Scientist: The target is a DUF771 domain-containing protein from Staphylococcus.

Target sequence: MNIMNKTLNSESVSIEIPIQTIMNAIHSFSQDNQLNQLQLVILTKEQYDESQNSEKSVQMNMLELQEEMQRDRSWIIKHLFQDEYFRRKIAKFSQFPINDSGKYLFHRKSMLKFLNDYAEEIVERSNNTIRIEKNRNQSMKPRKRGRA

Starting antibody Fv, numbered sequentially along each chain: VH: EVQLQESGPSLVKPSQTLSLTCSVTGDSITGEAWSWIRKFPGNKLEYMGYIFVIEFIDYHPSLKSRISITRDTSKNQYYLQLNSVTTEDTATYYCARHGLDYWGQGTSVTVSS VL: DIVLTQSPATLSVTPGDSVSLSCRASQSVLPDVHWYQQKSHESPRLLIKYADELESGIPSRFSGSGSGTDFTLSINSVETEDFGMYFCQQSRQFPYTFGGGTKLEIK

Computed backbone of the complex, before any changes:
């Protein structure tokens, strides 16, 4: 849709958007009680397609992984990379830092597939790790007392 | 196919340092974690530690003061160094991929005067 | 450290028998228990990973099961090449630990 094509002779340019499309969007936001966060963006189809295709590199870094999982770095390291079960699967499409200045890089498509395929196991294993550590701290805390 | 091969001395004197090499063929060591395991007389196995990347190195707590596991990616090798050995360190030493799905043939090390 | 106790220490059987080997953990490690076979003068061989997942290339007469702290390796109709040592191992909490082993021997 080209909205800048005919402003030369004090004529306005108008566009037609199916009212049902607008109403569905408003309805969805209203049901989530986030209507005050609603923002309208108008794009040509070409602009919309470009924003979907050009936005992401083939590689994903650690900050992007944190955003995808909604977890901080230490949680991801502890519950994915230090878990041998997950680390072996992730390592097949990942580059882990070789030295202190190195960076994590993951093949984006493979990582997103992994997160989707193993979503339930990630929850189950991370919860179990927390339980195991809670039990270890309780049983190992008889650190002999007493010394001062 | 992935293959691992240990090499190093078969006899080490007490108080010396045991140094072993694991040579890996058929896979690059940079994509995996790599382990050292030892088997004492009497069939007791001990997981000594592993190396992956610099942030993921773990050593058995009883060995932590005297063990070092390192790697050389250009040679596709990783190494075990165990300082201040005693006769209690006499064992067969294995290198293995971290999931323990591939093992070396093992190398027998005796610590004796 | 998580202690794995294997029993029996020795199991004498005739080829064709079906057997079960026990591994008990000092605390819950499900499913992070793995089983290995070691024949004389050979390196350990992974049989079962994560309690019940058969490793590629291992005969289907081997199977694993377990819950909480109790784990079992089963061999249905033992064959002559199955005699040797069997070890369980946990990878839930570092340091990773092995059981003391069960020797499967010919009767």
């Amino acid at each position: 849709m080209n909205i800048m094509n005919k402003t030369l002779n004090s004529e306005s340019v108008s566009i037609e958007i199916p009212i049902q499309t607008i109403m569905n969007a408003i309805h969805s936001f209203s049901q989530d009680n986030q209507l005050n966060q609603l923002q309208l963006v108008i794009l040509t189809k070409e602009q919309y397609d470009e924003s979907q295709n050009s936005e992401k590199s083939v590689q994903m870094n650690m900050l992007e992984l944190q955003e995808e999982m909604q977890r901080d770095r230490s949680w991801i390291i502890k519950h994915l990379f230090q878990d041998e079960y997950f680390r072996r699967k992730i390592a097949k499409f990942s580059q882990f830092p070789i030295n202190d200045s190195g960076k994590y890089l993951f093949h984006r498509k493979s990582m997103l597939k992994f997160l989707n395929d193993y979503a339930e196991e990630i929850v189950e294993r991370s919860n179990n790790t927390i339980r195991i550590e809670k039990n270890r701290n309780q049983s190992m805390k008889p650190r002999k007392r007493g010394r001062a | 196919e992935v293959q691992l091969q240990e090499s190093g001395p078969s006899l080490v004197k007490p108080s010396q340092t045991l140094s072993l090499t694991c040579s890996v063929t058929g896979d690059s060591i940079t994509g995996e974690a790599w382990s050292w395991i030892r088997k004492f007389p009497g069939n007791k196995l001990e997981y000594m530690g592993y190396i992956f990347v610099i942030e993921f190195i773990d050593y058995h707590p009883s060995l932590k003061s005297r063990i070092s596991i390192t790697r050389d990616t250009s040679k596709n090798q990783y190494y075990l160094q165990l300082n201040s050995v005693t006769t209690e360190d006499t064992a067969t030493y294995y290198c293995a991929r971290h999931g323990l799905d591939y093992w070396g043939q093992g190398t027998s090390v005796t610590v004796s005067s | 450290d998580i202690v794995l106790t294997q029993s029996p220490a020795t199991l004498s059987v005739t080829p064709g028998d079906s057997v079960s080997l026990s591994c008990r953990a000092s605390q819950s490690v499900l499913p992070d228990v793995h089983w290995y076979q070691q024949k004389s003068h050979e390196s350990p061989r992974l049989l079962i990973k994560y309690a019940d997942e058969l490793e590629s290339g291992i005969p289907s007469r081997f199977s694993g099961s377990g819950s909480g702290t109790d784990f079992t390796l089963s061999i249905n109709s033992v064959e002559t090449e199955d005699f040797g040592m069997y070890f369980c191992q946990q990878s839930r909490q570092f340091p990773y630990t092995f059981g003391g082993g069960t020797k499967l021997e010919i009767k």

Colleague: Every structure and outcome here is computed by a prediction model, not measured in an assay.

Scientist: What does VL R92Y in CDR-L3 do?

Colleague: Predicted binding is essentially unchanged, so the starting design remains the incumbent. The arginine hydrogen-bonds to the target's T129 and R125 backbone and rests against T129 and I132, but lies near R125's positive charge. Tyrosine hydrogen-bonds to N128 and the T129 backbone and packs against N128 and I132, apparently an even trade.

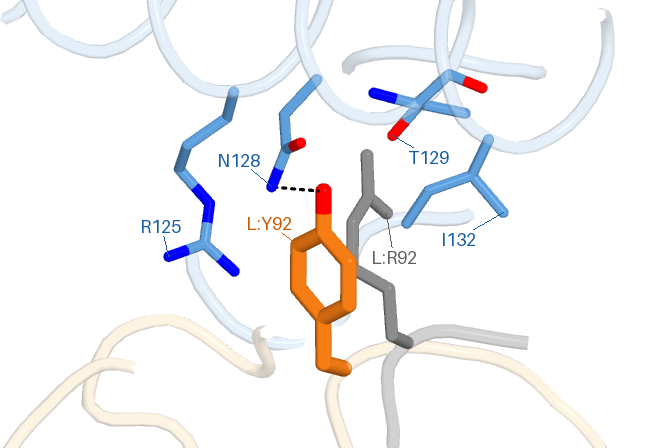
VL R92Y, with the old side chain in gray, the new one in orange, and target R125, N128, T129 and I132 in blue. Here and below, any dashes link polar atoms that lie close in one sampled model; the text goes by what most predictions agree on, which may be fewer bonds.

Scientist: And VL Y50G in CDR-L2?

Colleague: That candidate ranks lower. The tyrosine hydrogen-bonds to the target's E84 and lies against Y85. Glycine has no side chain to do either, which may explain the drop, though the model cannot place this candidate reliably.

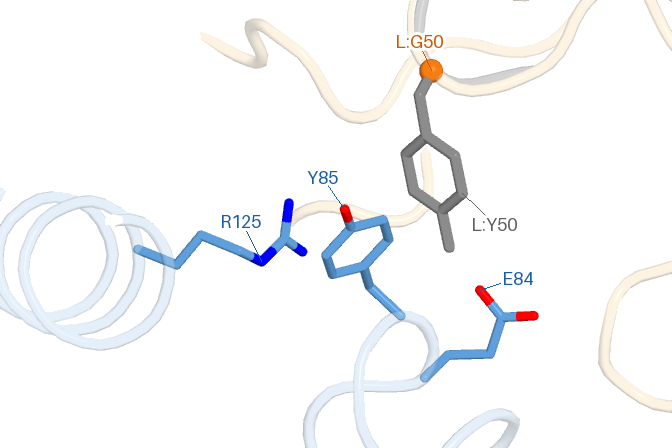
VL Y50G laid onto the incumbent's pose, with target E84, Y85 and R125.

Scientist: How does VH G99P in CDR-H3 fare?

Colleague: Predicted binding is greatly improved, and this becomes the incumbent. Glycine only grazes the target's E84 and R88, and proline makes no consistent contact, so the benefit looks indirect. Proline restricts the backbone and may hold the loop in a favorable shape. VH H98 moves its hydrogen bond from target R87 to E84, while VL I2 and VL Q27 now reach I132.

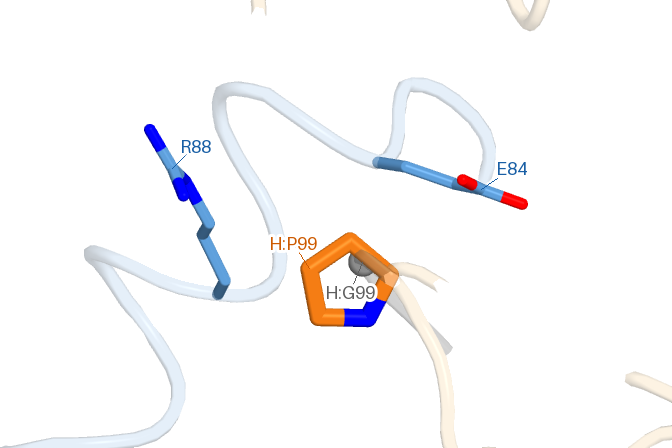
VH G99P beside target E84 and R88.

Scientist: What about VH F56V in CDR-H2?

Colleague: It ranks far lower. The phenylalanine lies against the target's I77, F81 and Q82. Valine keeps F81 and Q82 but no longer reaches I77, and several VL contacts disappear too. This largely hydrophobic patch probably needs the bigger side chain to cover it.

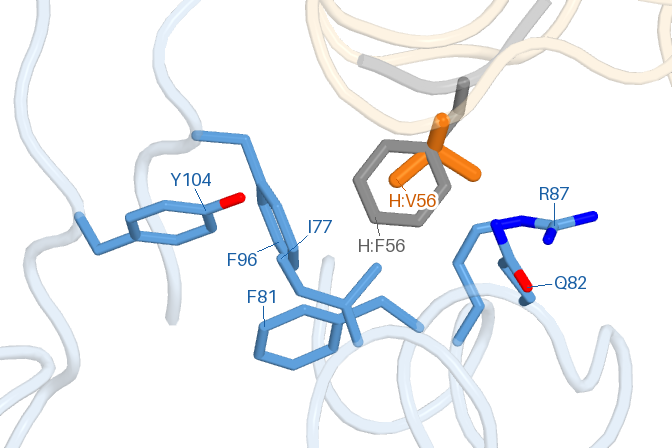
VH F56V with target I77, F81, Q82, R87, F96 and Y104.

Scientist: What happens with VL Q27L in CDR-L1?

Colleague: The ranking hardly moves, and the incumbent stays. Glutamine packs against the target's I132 and hydrogen-bonds to N135. Leucine touches both without the hydrogen bond, and VL D1 gains a salt bridge to R136. The lost bond seems dispensable or compensated.

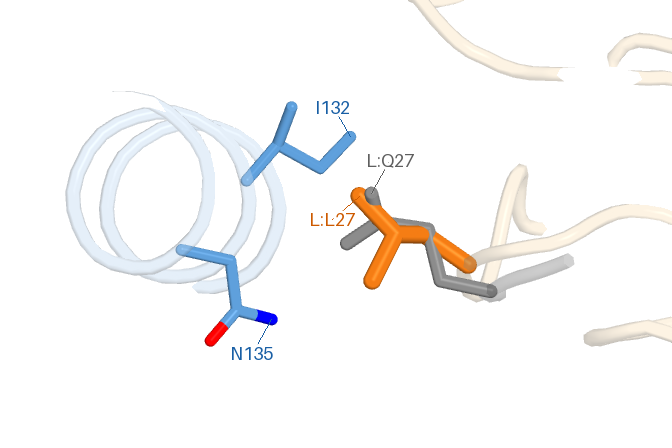
VL Q27L with target I132 and N135.

Scientist: And VL Q93E in CDR-L3?

Colleague: Predicted binding is reduced. Glutamine contacts the target's I132 and R136, hydrogen-bonding to the latter. Glutamate forms a salt bridge with R136 but leaves I132, as do VL I2 and VL Q27. The charge pair apparently cannot repay that lost hydrophobic packing.

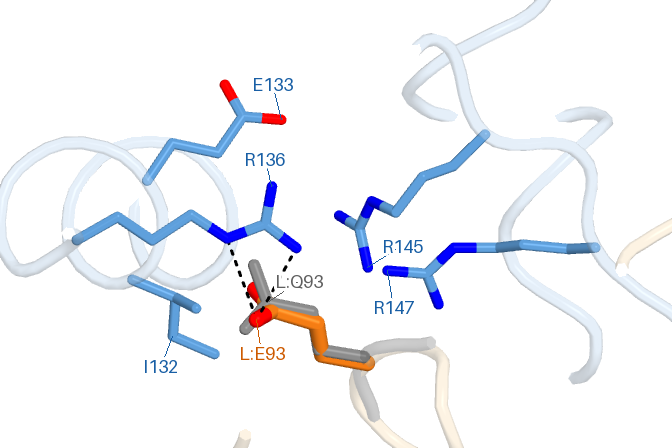
VL Q93E with target I132, E133, R136, R145 and R147.

Scientist: What does VL R92Y do with VH G99P in place?

Colleague: This time it ranks far lower. In this incumbent the arginine forms a salt bridge with the target's D83, alongside hydrogen bonds to N128, T129 and the R125 backbone. Tyrosine bonds only to N128 and packs against N128 and I132. The pose shifts, and VH loses some packing on F81 and F96. The starting design lacks that salt bridge, which may be why it tolerates the same edit.

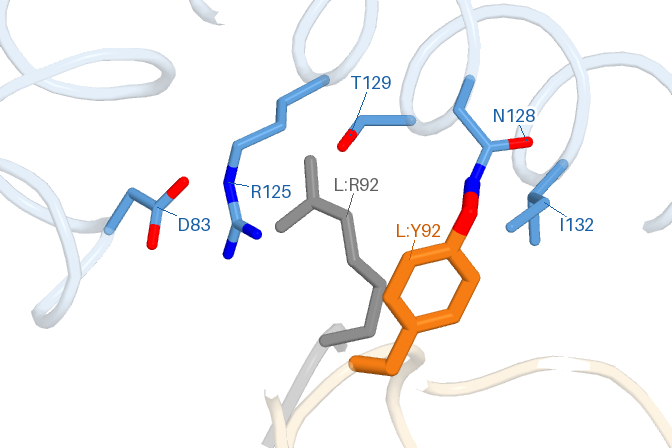
VL R92Y in the VH G99P background, with target D83, R125, N128, T129 and I132.

Scientist: How about VL L30E in CDR-L1?

Colleague: Predicted binding is sharply reduced. Leucine nestles against the target's E124, R125 and N128, whereas glutamate finds no lasting contact. The VL R92 salt bridge to D83 also goes, as does the VL S28 backbone bond to N128.

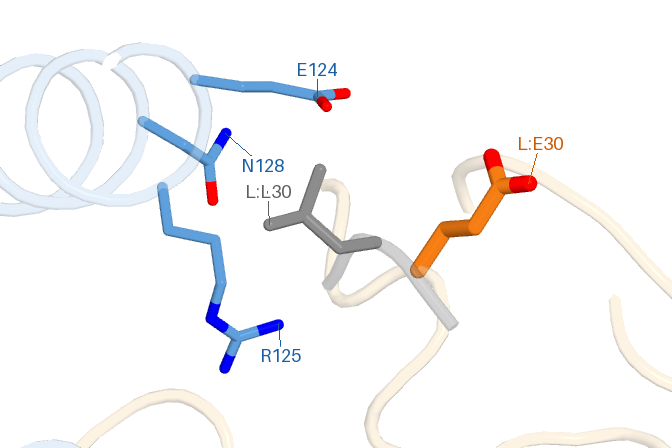
VL L30E with target E124, R125 and N128.

Scientist: And the opposite charge, VL L30R?

Colleague: This too ranks far lower. Arginine keeps none of leucine's packing, and VL S28 again loses its bond to target N128. Since neither charge helps, leucine probably suits the site by fitting against the nonpolar stems of these polar side chains.

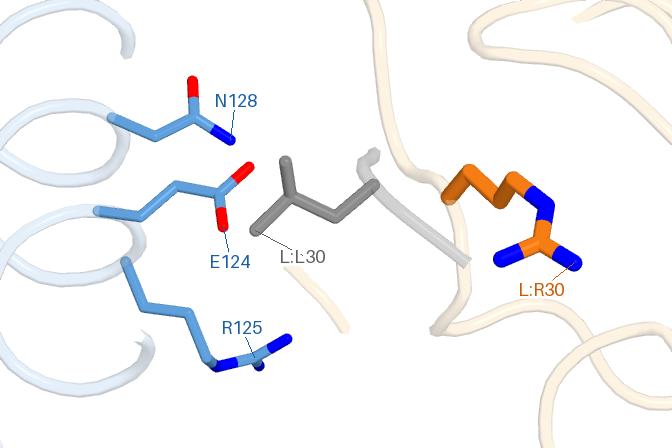
VL L30R with target E124, R125 and N128.

Scientist: What comes of VH I54H in CDR-H2?

Colleague: It ranks about level with the incumbent, which stays. Isoleucine touches N99 in a target loop. Histidine keeps that contact and adds packing and a hydrogen bond with D100, while VL Q93 loses its bond to R136. An extra hydrogen bond need not bring a net gain.

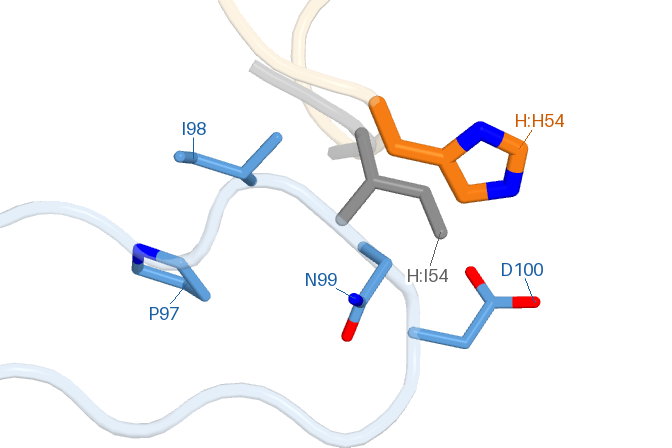
VH I54H with target P97, I98, N99 and D100.

Scientist: What about VL Y50R?

Colleague: Predicted binding is greatly reduced. In this incumbent the tyrosine lies against the target's Y85. The arginine candidate has no trustworthy pose, so its contacts cannot be read. Together with the glycine result, this suggests the aromatic ring matters.

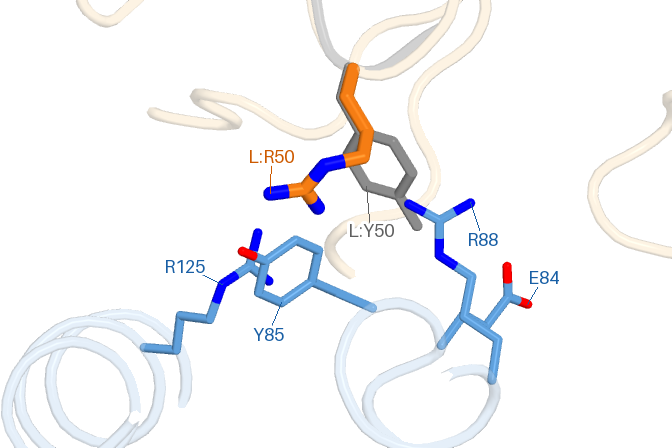
VL Y50R laid onto the incumbent's pose, with target E84, Y85, R88 and R125.

Scientist: And VH A33G in CDR-H1?

Colleague: Predicted binding is about the same, so the edit is not kept. Alanine just brushes the target's R87, and glycine has no stable contact. Some contacts elsewhere fade, but the methyl group seems to contribute little.

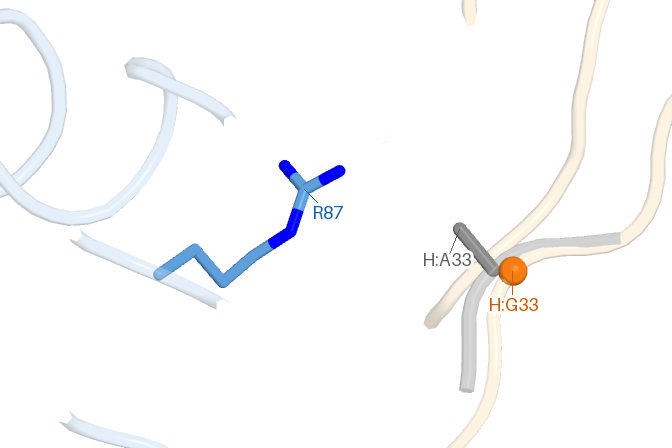
VH A33G beside target R87.

Scientist: Where does VL R92G land?

Colleague: It ranks far below the incumbent. Glycine gives up the salt bridge to the target's D83 and the hydrogen bonds to R125, N128 and T129, leaving only a glancing contact with T129. The pose moves, as with tyrosine in this background, suggesting that the arginine anchors it.

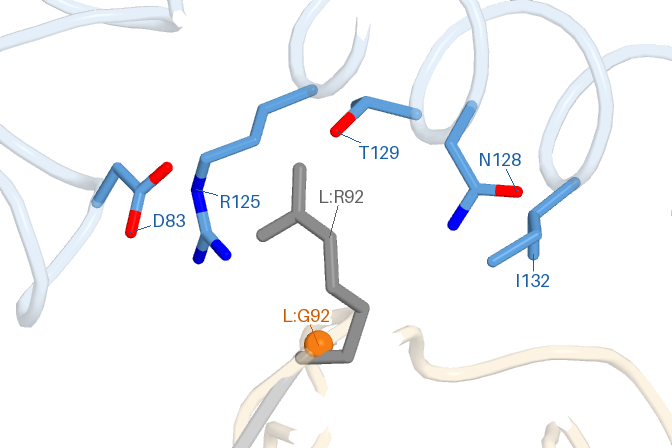
VL R92G with target D83, R125, N128, T129 and I132.

Scientist: What does VL L30T do?

Colleague: The candidate ranks much lower. Threonine fails to hold leucine's contacts with the target's E124, R125 and N128. The pose shifts, and VH E55 loses its hydrogen bond to Y104. Threonine is uncharged, so the common problem at this position is probably the loss of leucine's nonpolar bulk and shape.

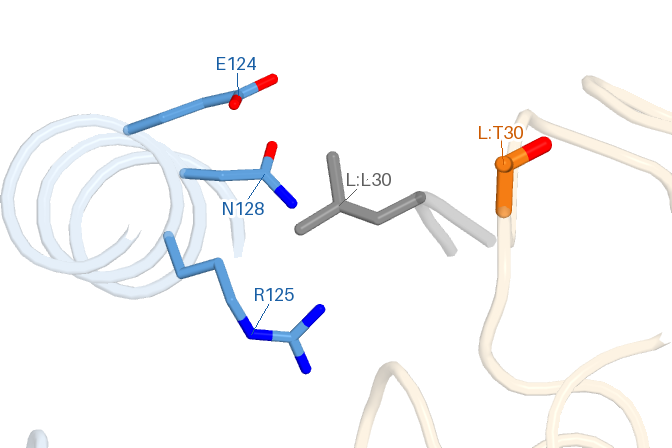
VL L30T with target E124, R125 and N128.

Scientist: How does VL D32E in CDR-L1 compare?

Colleague: Predicted binding is severely reduced. Aspartate forms a salt bridge with the target's R125 while sitting near the like-charged D83. Glutamate has the same charge and an extra methylene, which may upset that spacing. The predicted pose is too uncertain to confirm this.

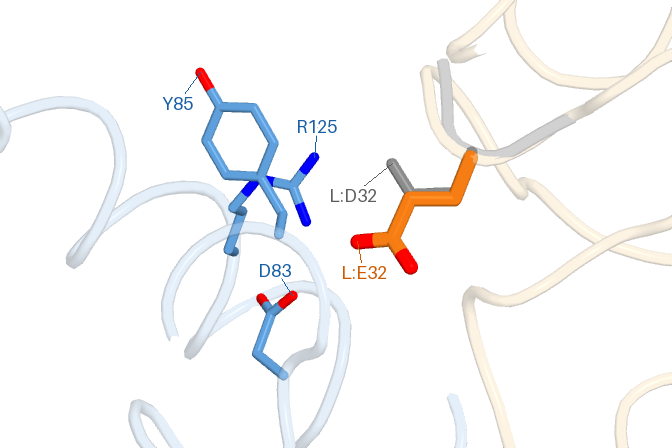
VL D32E laid onto the incumbent's pose, with target D83, Y85 and R125.

Scientist: And VL Q93L?

Colleague: It ranks higher and becomes the incumbent. Leucine drops glutamine's contacts with the target's R136 but stays against I132, and VH R71 gains a hydrogen bond to the I98 backbone. Taken with the glutamate result, this suggests that nonpolar contact with I132 is worth more here than pairing with R136.

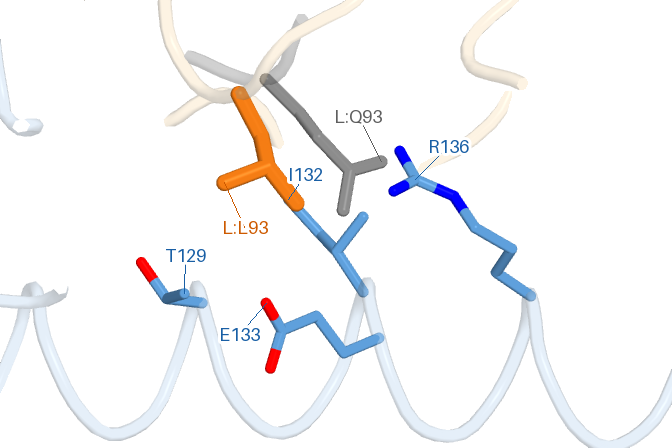
VL Q93L with target T129, I132, E133 and R136.

Scientist: What about VH H98S in CDR-H3?

Colleague: Predicted binding is improved, and the edit is kept. Histidine both packs against and hydrogen-bonds to the target's E84, while serine makes the bond with less bulk. VH E32 gains a salt bridge to R88, and VL K49 moves away from that like charge, although VH R97 comes close to it. The smaller residue may let the interface settle better, but these mixed changes leave the cause uncertain.

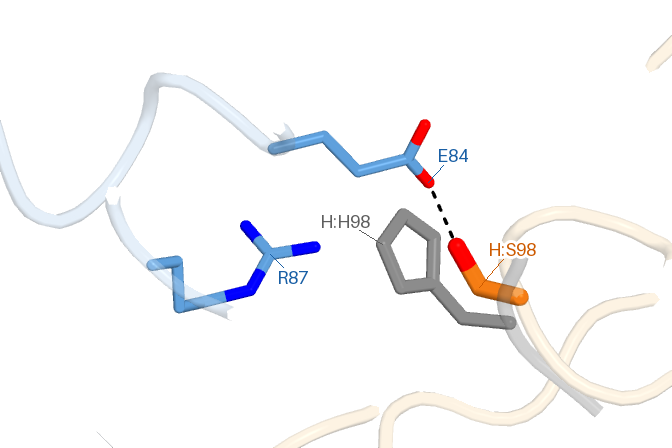
VH H98S with target E84 and R87.

Scientist: Which design is best overall?

Colleague: The one carrying VH H98S + VH G99P + VL Q93L. It ranks far higher than the start, and its interface is predicted with confidence.

Final sequence: VH: EVQLQESGPSLVKPSQTLSLTCSVTGDSITGEAWSWIRKFPGNKLEYMGYIFVIEFIDYHPSLKSRISITRDTSKNQYYLQLNSVTTEDTATYYCARSPLDYWGQGTSVTVSS VL: DIVLTQSPATLSVTPGDSVSLSCRASQSVLPDVHWYQQKSHESPRLLIKYADELESGIPSRFSGSGSGTDFTLSINSVETEDFGMYFCQQSRLFPYTFGGGTKLEIK

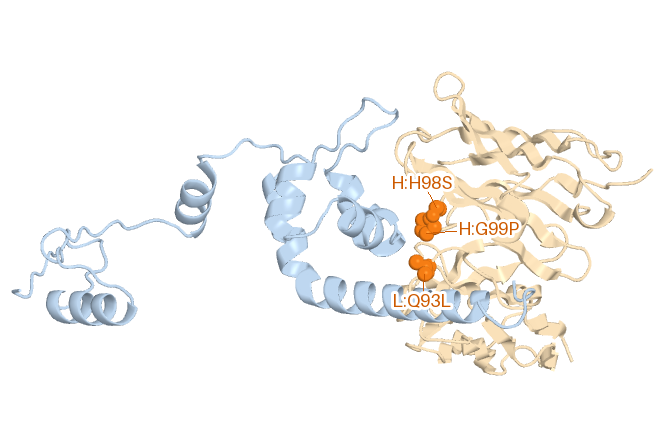
The final complex, with the target in pale blue, the binder in pale orange, and side chains that differ from the start as orange spheres.

Scientist: So what does this target want from a binder?

Colleague: The predictions favor large hydrophobic side chains at several anchors: VH F56 against the target's I77, F81 and Q82, VL Y50 against Y85, and VL L30 against E124, R125 and N128. Nonpolar VL L93 suits target I132.

They also favor precisely placed charges, with VL R92 reaching target D83 and the short VL D32 pairing with R125. In CDR-H3, they prefer the small VH S98 bonding to E84, followed by VH P99, which may stiffen the loop and in the final design touches R88.

VH F52 and VH V53 contact target F96, and VH E32 and VH E55 pair with R88 and R73, though no edit tests their importance. VH A33, VH I54 and VL Q27 each tolerate the replacement tried.

The predictions argue against shrinking the aromatic anchors, putting arginine at VL 50, making VL 30 polar or charged, lengthening VL D32, or trading I132 packing for a salt bridge at VL 93. Once VH P99 is present, they also disfavor replacing VL R92, even with an edit that looks harmless in the starting design.